Fitting a helical minibinder to a COQ10 START domain protein

The site on this coenzyme Q-binding protein, a COQ10 START domain-containing protein from the Bacteroidota/Chlorobiota group, poses a problem of mixed chemistry. A largely hydrophobic helical stretch lies beside the start of the chain, and a binder has to cover the greasy surface while accommodating the polar groups around it. The structures and outcomes described here are unverified predictions from a structural model, not measurements.

Target sequence: MFKLRKSVDIKCNREELFRFHLNTNNITVISPPFPVVSDIKMSSNPLAKGSTVDLTVSFILFKMKWFLEVSEVLENSLVRDTQLRGPFKYWVHDHIFEEIPGGTRMTDEVRFIPPFGILGMLALPFVYLQLHLMFSDRHRRTKKYFER

Starting binder, 68 residues: NNKRRSILRFLYTALEAVEELIEQMEEEYEEAKERGDKKGVKIIEKVLKTYRKMKKALEKLIEEIEQQ

The two are predicted to dock like this:
């Protein structure tokens, strides 16, 4: 089991930030330019426990399809996405929102198991690099949006 | 110089990623040893050796760019 965790502190109301992440219209606002996320289909708006998300992640030479479920929602605190079908053996992504003095701490935590045994493990540095870049960009865009 | 700063930021992010993986894979190594998974231990040793080589290569590249 592998884990990646990245946090940002944003001068905003926790409830607003939480609701922002459940509103499917906001996905493009905070999406990084690469890898490209396309073919997004969500079963509801706002997202709730049991909602499904289909999407395609496009790298330069290949595309990966991902089918996710919102498996847990704790009001103002947690939104959990669990892989039902996709490139990993296991994938759980937690969006965590905590009050702090002067704002909200937003944390993205991913827990996952790579496919393909040793080949998957050898690819992990690239997976970690890509996740760090993606979350860093998403956090920067989210912070910019709310602190305007 | 924006290109130099972007390259260094990318390389430092890659170094951070590899360092985190080494730590977590060292934990996987100890867990595999504790449960008696001899094949898993050998696989993880090879993977760790590769990660450590990646770390050293990244450190060297960063050092060379910072000396420019």
């Amino acid at each position: 089991m592998f884990k990646l965790r990245k946090s940002v502190d944003i001068k905003c109301n926790r409830e607003e930030l939480f609701r922002f992440h459940l509103n499917t219209n906001n996905i493009t606002v905070i999406s990084p330019p690469f890898p490209v996320v396309s073919d997004i289909k969500m079963s509801s708006n706002p997202l709730a426990k049991g909602s499904t998300v289909d999407l395609t992640v496009s790298f330069i030479l290949f595309k990966m399809k991902w089918f996710l479920e919102v498996s847990e929602v704790l009001e103002n605190s947690l939104v959990r996405d669990t892989q039902l079908r996709g490139p990993f053996k296991y994938w759980v992504h937690d969006h965590i929102f905590e009050e702090i003095p002067g704002g909200t701490r937003m944390t993205d935590e991913v827990r996952f198991i790579p496919p393909f045994g040793i080949l998957g493990m050898l690819a992990l540095p690239f997976v970690y690099l890509q996740l760090h870049l993606m979350f860093s960009d998403r956090h920067r865009r989210t912070k910019k949006y709310f602190e305007r | 110089n924006n290109k130099r700063r972007s390259i260094l930021r990318f390389l430092y992010t890659a170094l951070e990623a590899v360092e985190e993986l080494i730590e977590q894979m060292e934990e996987e190594y100890e867990e595999a040893k504790e449960r008696g998974d001899k094949k898993g231990v050998k696989i993880i040793e090879k993977v760790l050796k590769t990660y450590r080589k990646m770390k050293k290569a990244l450190e060297k590249l960063i050092e060379e760019i910072e000396q420019q």

The binder met the target with two helices. The first ran from F10, against target L129 and L133, to E28, against target M1 and F2. The second, through I43, V47, T50, Y51 and M54, covered target I118, M121, L122 and P125. Each design was built on and compared with the template, the best binder up to that point.

For the variant combining F10D, A14L and E20N, the predicted interface was far weaker. D10 only grazed target L129 and L133, where the phenylalanine had packed, L14 shifted from target L129 to P125, and N20 lost the hydrogen bond to target H132. Placing a carboxylate by leucines and breaking that bond were both plausible costs, but could not be separated here.

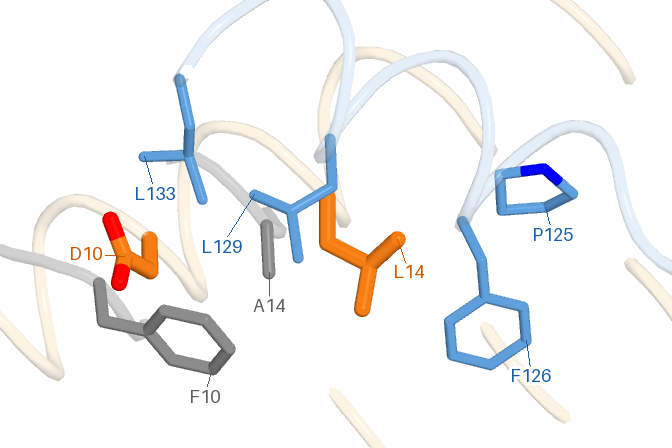
A14L and F10D near target P125, F126, L129 and L133, with old side chains gray, new ones orange and target residues blue. Dashes in these pictures mark polar contacts in a single prediction; only those that persist from model to model count as bonds in the text.

Per the model, I43F probably lowered affinity. The ring kept the contact with target I118 and added G117 and M121, but binder V47 lost I118. The extra bulk may have disturbed its neighbour's fit.

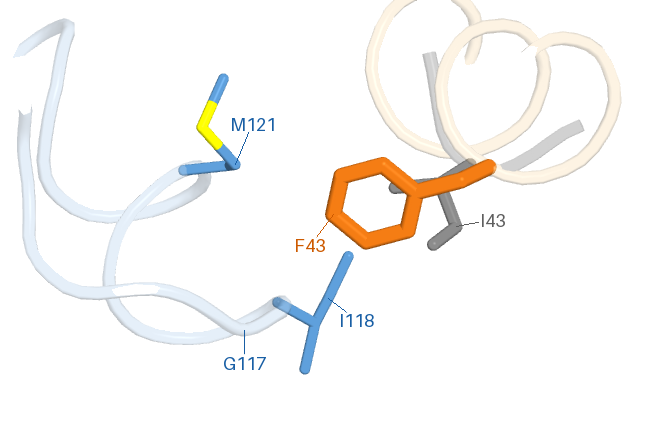
I43F with target G117, I118 and M121.

Our model suggested that K46F enhanced recognition of the target. The lysine had made no lasting contact, whereas the phenylalanine lay against target I118 and L122, presumably burying exposed aliphatic surface. This design became the template.

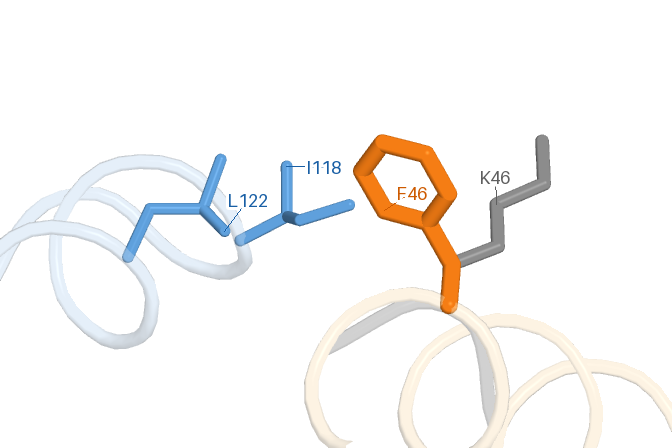
K46F with target I118 and L122.

E28Y probably left the binder holding the target less tightly. Like the glutamate, the tyrosine hydrogen-bonded to the backbone of target M1 and rested on F2, and it also packed against M1. These contacts did not explain the setback.

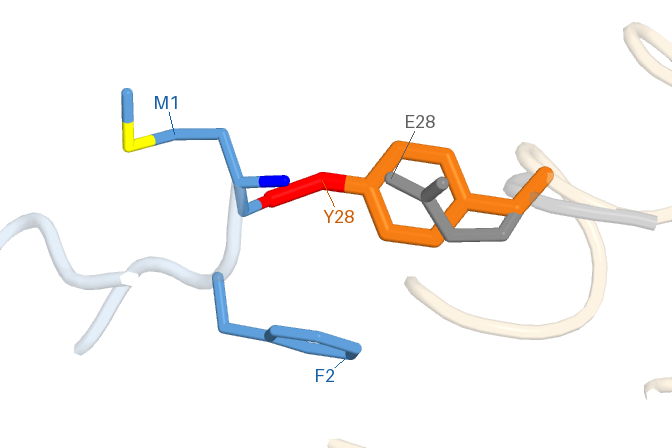
E28Y with target M1 and F2.

With T50I, predicted binding held about steady. Isoleucine packed against target L122 as threonine had, while binder F46 lost that contact, so one hydrophobic side chain may simply have displaced another. The template kept T50.

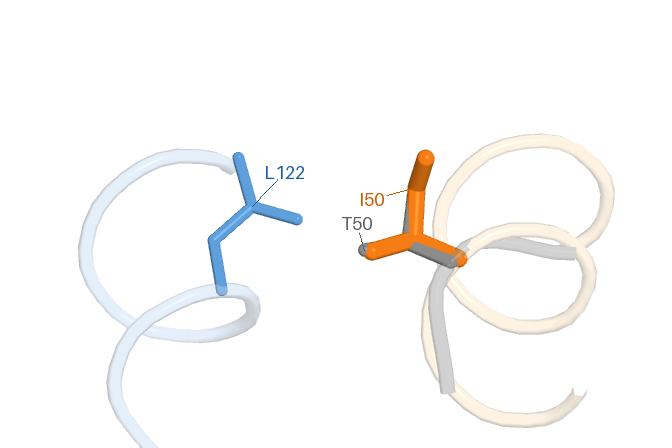
T50I with target L122.

The binder with E28F, K42A and E45K was predicted to roughly match the template. F28 stayed on target F2 but could not hydrogen-bond to M1, and positions 42 and 45 had no persistent contact before or after. Binder M25 also lost target M121, and V47 lost I118. The contacts did not show what offset these losses, and the substitutions were not retained.

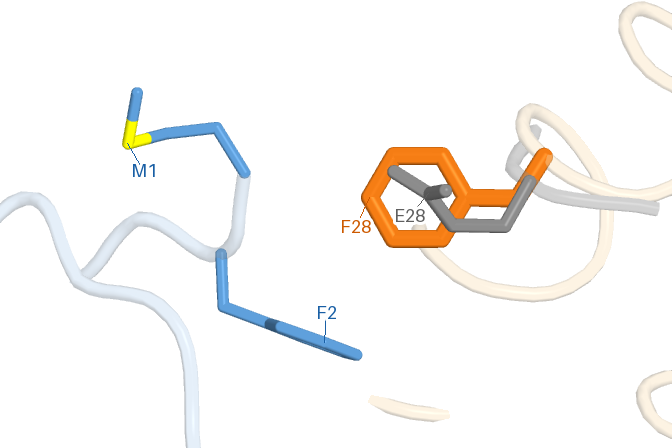
E28F with target M1 and F2.

For the Q24W variant, modelled binding was far worse. The glutamine had packed against target K3 and hydrogen-bonded to both its backbone and Y128. With tryptophan the model could not place the binder reliably, perhaps because a bulky indole could not fit where the slender amide had bridged two parts of the target.

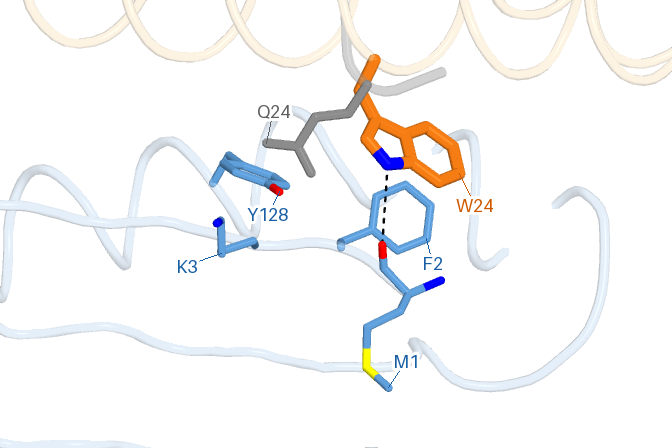
Q24W with target M1, F2, K3 and Y128.

According to the model, E20S sharply lowered affinity. The glutamate's hydrogen bond to target H132 disappeared, and the serine merely brushed Y128. Although polar, serine was probably too short to reach the histidine.

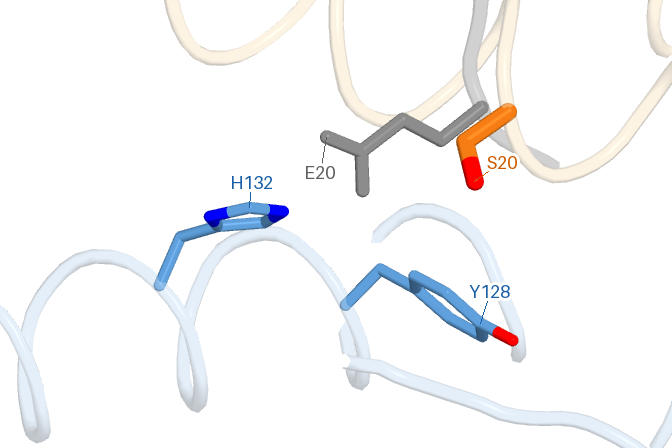
E20S with target Y128 and H132.

The model suggested that F46Y had little effect on recognition. Tyrosine covered the same target residues, I118 and L122, so the ring seemed to do the work and the hydroxyl to add nothing. F46 stayed.

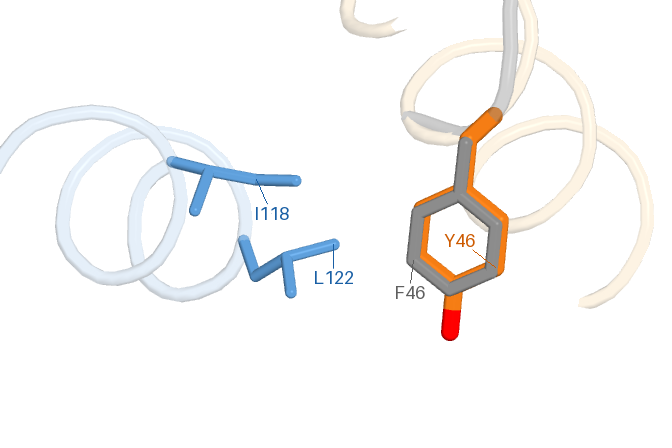
F46Y with target I118 and L122.

A17I probably left the binder holding on about as tightly. Isoleucine kept target Y128 and L129 and reached H132, as did binder T13. However, T13 and A14 both lost target L129, and E20 lost its hydrogen bond to H132. New packing may have balanced those losses, and the template kept alanine.

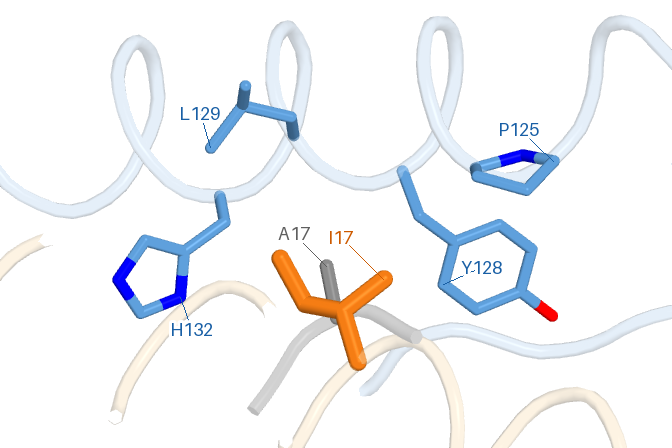
A17I with target P125, Y128, L129 and H132.

With E28W, V47M and Y51W together, predicted binding deteriorated greatly. No dependable arrangement of the complex emerged. Previously V47 had sat against target I118 and M121, Y51 had packed on M121 and P125, and E28 and Y51 had hydrogen-bonded to the backbones of M1 and M121. Enlarging all three may have overcrowded the interface, though none could be blamed individually.

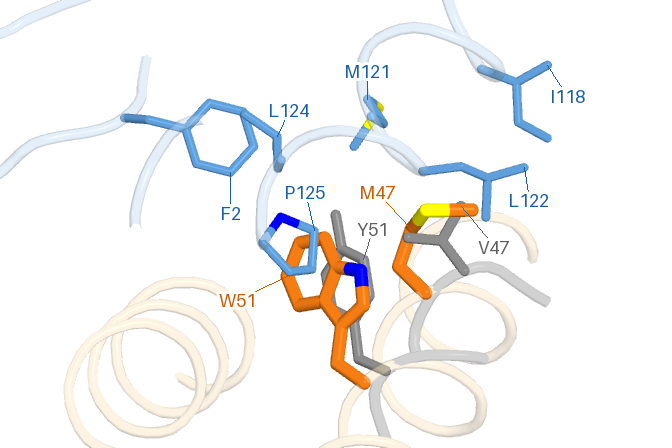
Y51W and V47M with target I118, M121, L122 and P125.

The binder with Q24V was predicted to underperform the template. Valine found target F2 but gave up the hydrogen bonds to K3 and Y128, and binder E28 lost its hold on M1 and F2, although E20 gained packing on Y128. Since a small and a large hydrophobe had both fared worse, the amide's hydrogen bonding probably mattered here.

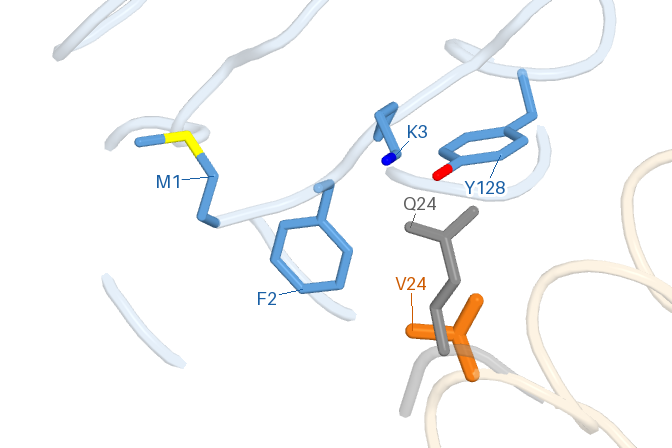
Q24V with target M1, F2, K3 and Y128.

For the E20V variant, the computed interface was weaker. Valine exchanged the hydrogen bond to target H132 for packing against Y128. That contact may explain why the loss was milder than with serine, but it apparently could not replace the glutamate's polar interaction.

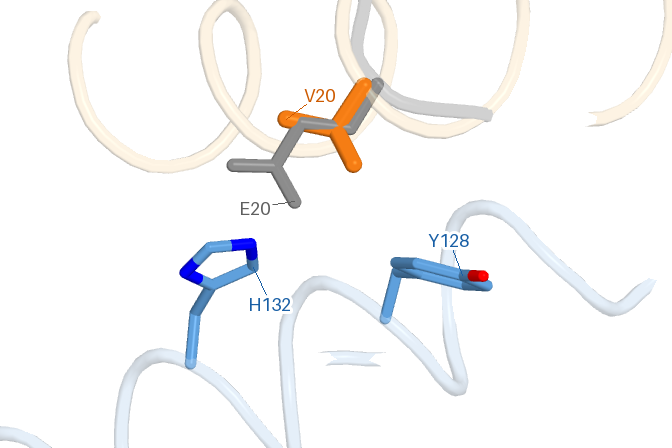
E20V with target Y128 and H132.

Per the model, A14F probably boosted affinity. Alanine had touched only target L129, while phenylalanine spanned P125, F126 and L129, and binder E20 gained packing on Y128. The ring appeared to cover hydrophobic surface beyond a methyl group's reach. It joined F46 in the new template.

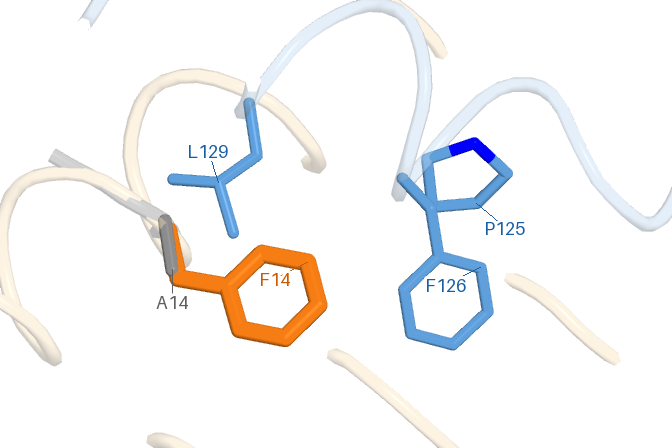
A14F with target P125, F126 and L129.

Our model suggested that E20H, E28M and I43E together severely hindered recognition. H20 stayed on target Y128 but hydrogen-bonded to the K3 backbone instead of H132. M28 kept target F2 without the bond to M1, and E43 set a carboxylate against hydrophobic I118. Any of these could have contributed, although the result agreed with the earlier losses on replacing E20.

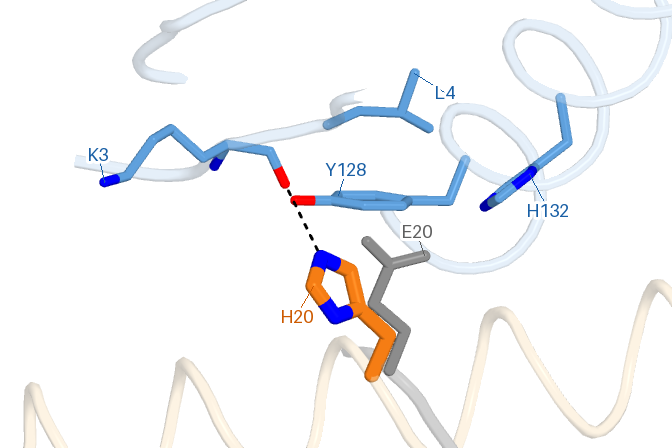
E20H with target K3, L4, Y128 and H132.

The combination of E16Q, E28H and T50V probably left the binder gripping the target more tightly. Q16 lightly touched target K6 and H132, where the glutamate had made no steady contact. H28 preserved the M1 backbone bond and F2 contact and added packing on M1, while V50 stayed on target L122. Binder A17 gained packing on target L129, and E20 and Q24 lost packing on Y128. No single substitution could be credited, especially as tyrosine at 28 had made the same contacts as histidine and fared worse. All three entered the template.

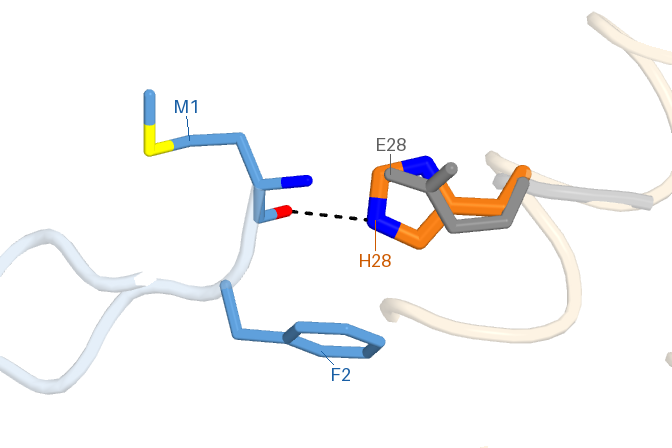
E28H with target M1 and F2.

With V47E, predicted binding fell far below the template's. The glutamate kept target M121 but lost I118, binder I43 also lost I118, and F46 lost both I118 and L122. A charge in the middle of this hydrophobic cluster probably disrupted the second helix's packing, and a new contact between binder E20 and target Y128 did not make up for it.

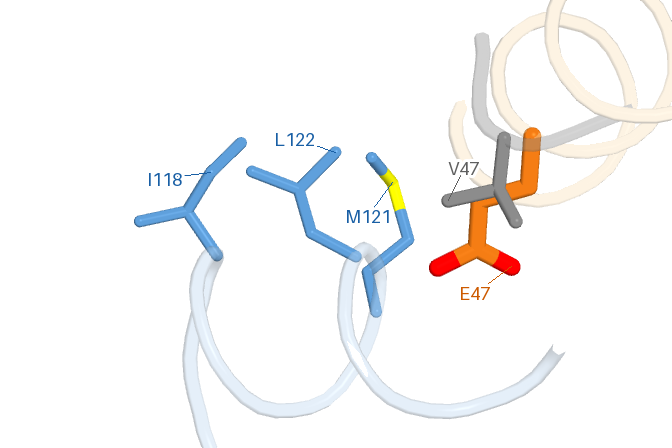
V47E with target I118, M121 and L122.

The best design overall therefore carried A14F, E16Q, E28H, K46F and T50V. It was predicted to bind far better than the starting design, and its interface was modelled with confidence.

Final binder: NNKRRSILRFLYTFLQAVEELIEQMEEHYEEAKERGDKKGVKIIEFVLKVYRKMKKALEKLIEEIEQQ

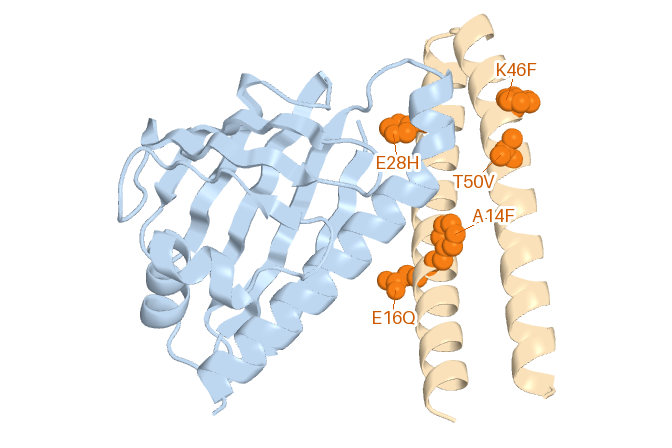
The final complex, with the target pale blue, the binder pale orange and the side chains that differ from the start as orange spheres.

For this target, the predictions favored broad hydrophobic cover with a few well-placed hydrogen bonds. The clearest gains came from aromatic rings where the binder had made little contact: phenylalanine at 14, over target P125, F126 and L129, and phenylalanine or tyrosine at 46, over target I118 and L122. Around them, the favored design kept aliphatic I43 and V47 against target I118, with a small branched residue at 50 on L122. Binder F10, T13, A17, L21, M25, Y51 and M54 completed the packing, though most were never varied alone.

On the polar side, the model preferred glutamate at 20 for target H132 and glutamine at 24 for the K3 backbone and Y128. Histidine at 28, bonded to the target M1 backbone, belonged to the best design, but its own contribution remained uncertain. The predictions argued against short side chains at 20, hydrophobic replacements at 24, a phenyl ring at 43 and an acidic residue in the hydrophobic patch, most clearly at 47. Extra bulk where the binder already touched the target often brought no predicted gain, and in several designs it cost a neighbour its contact.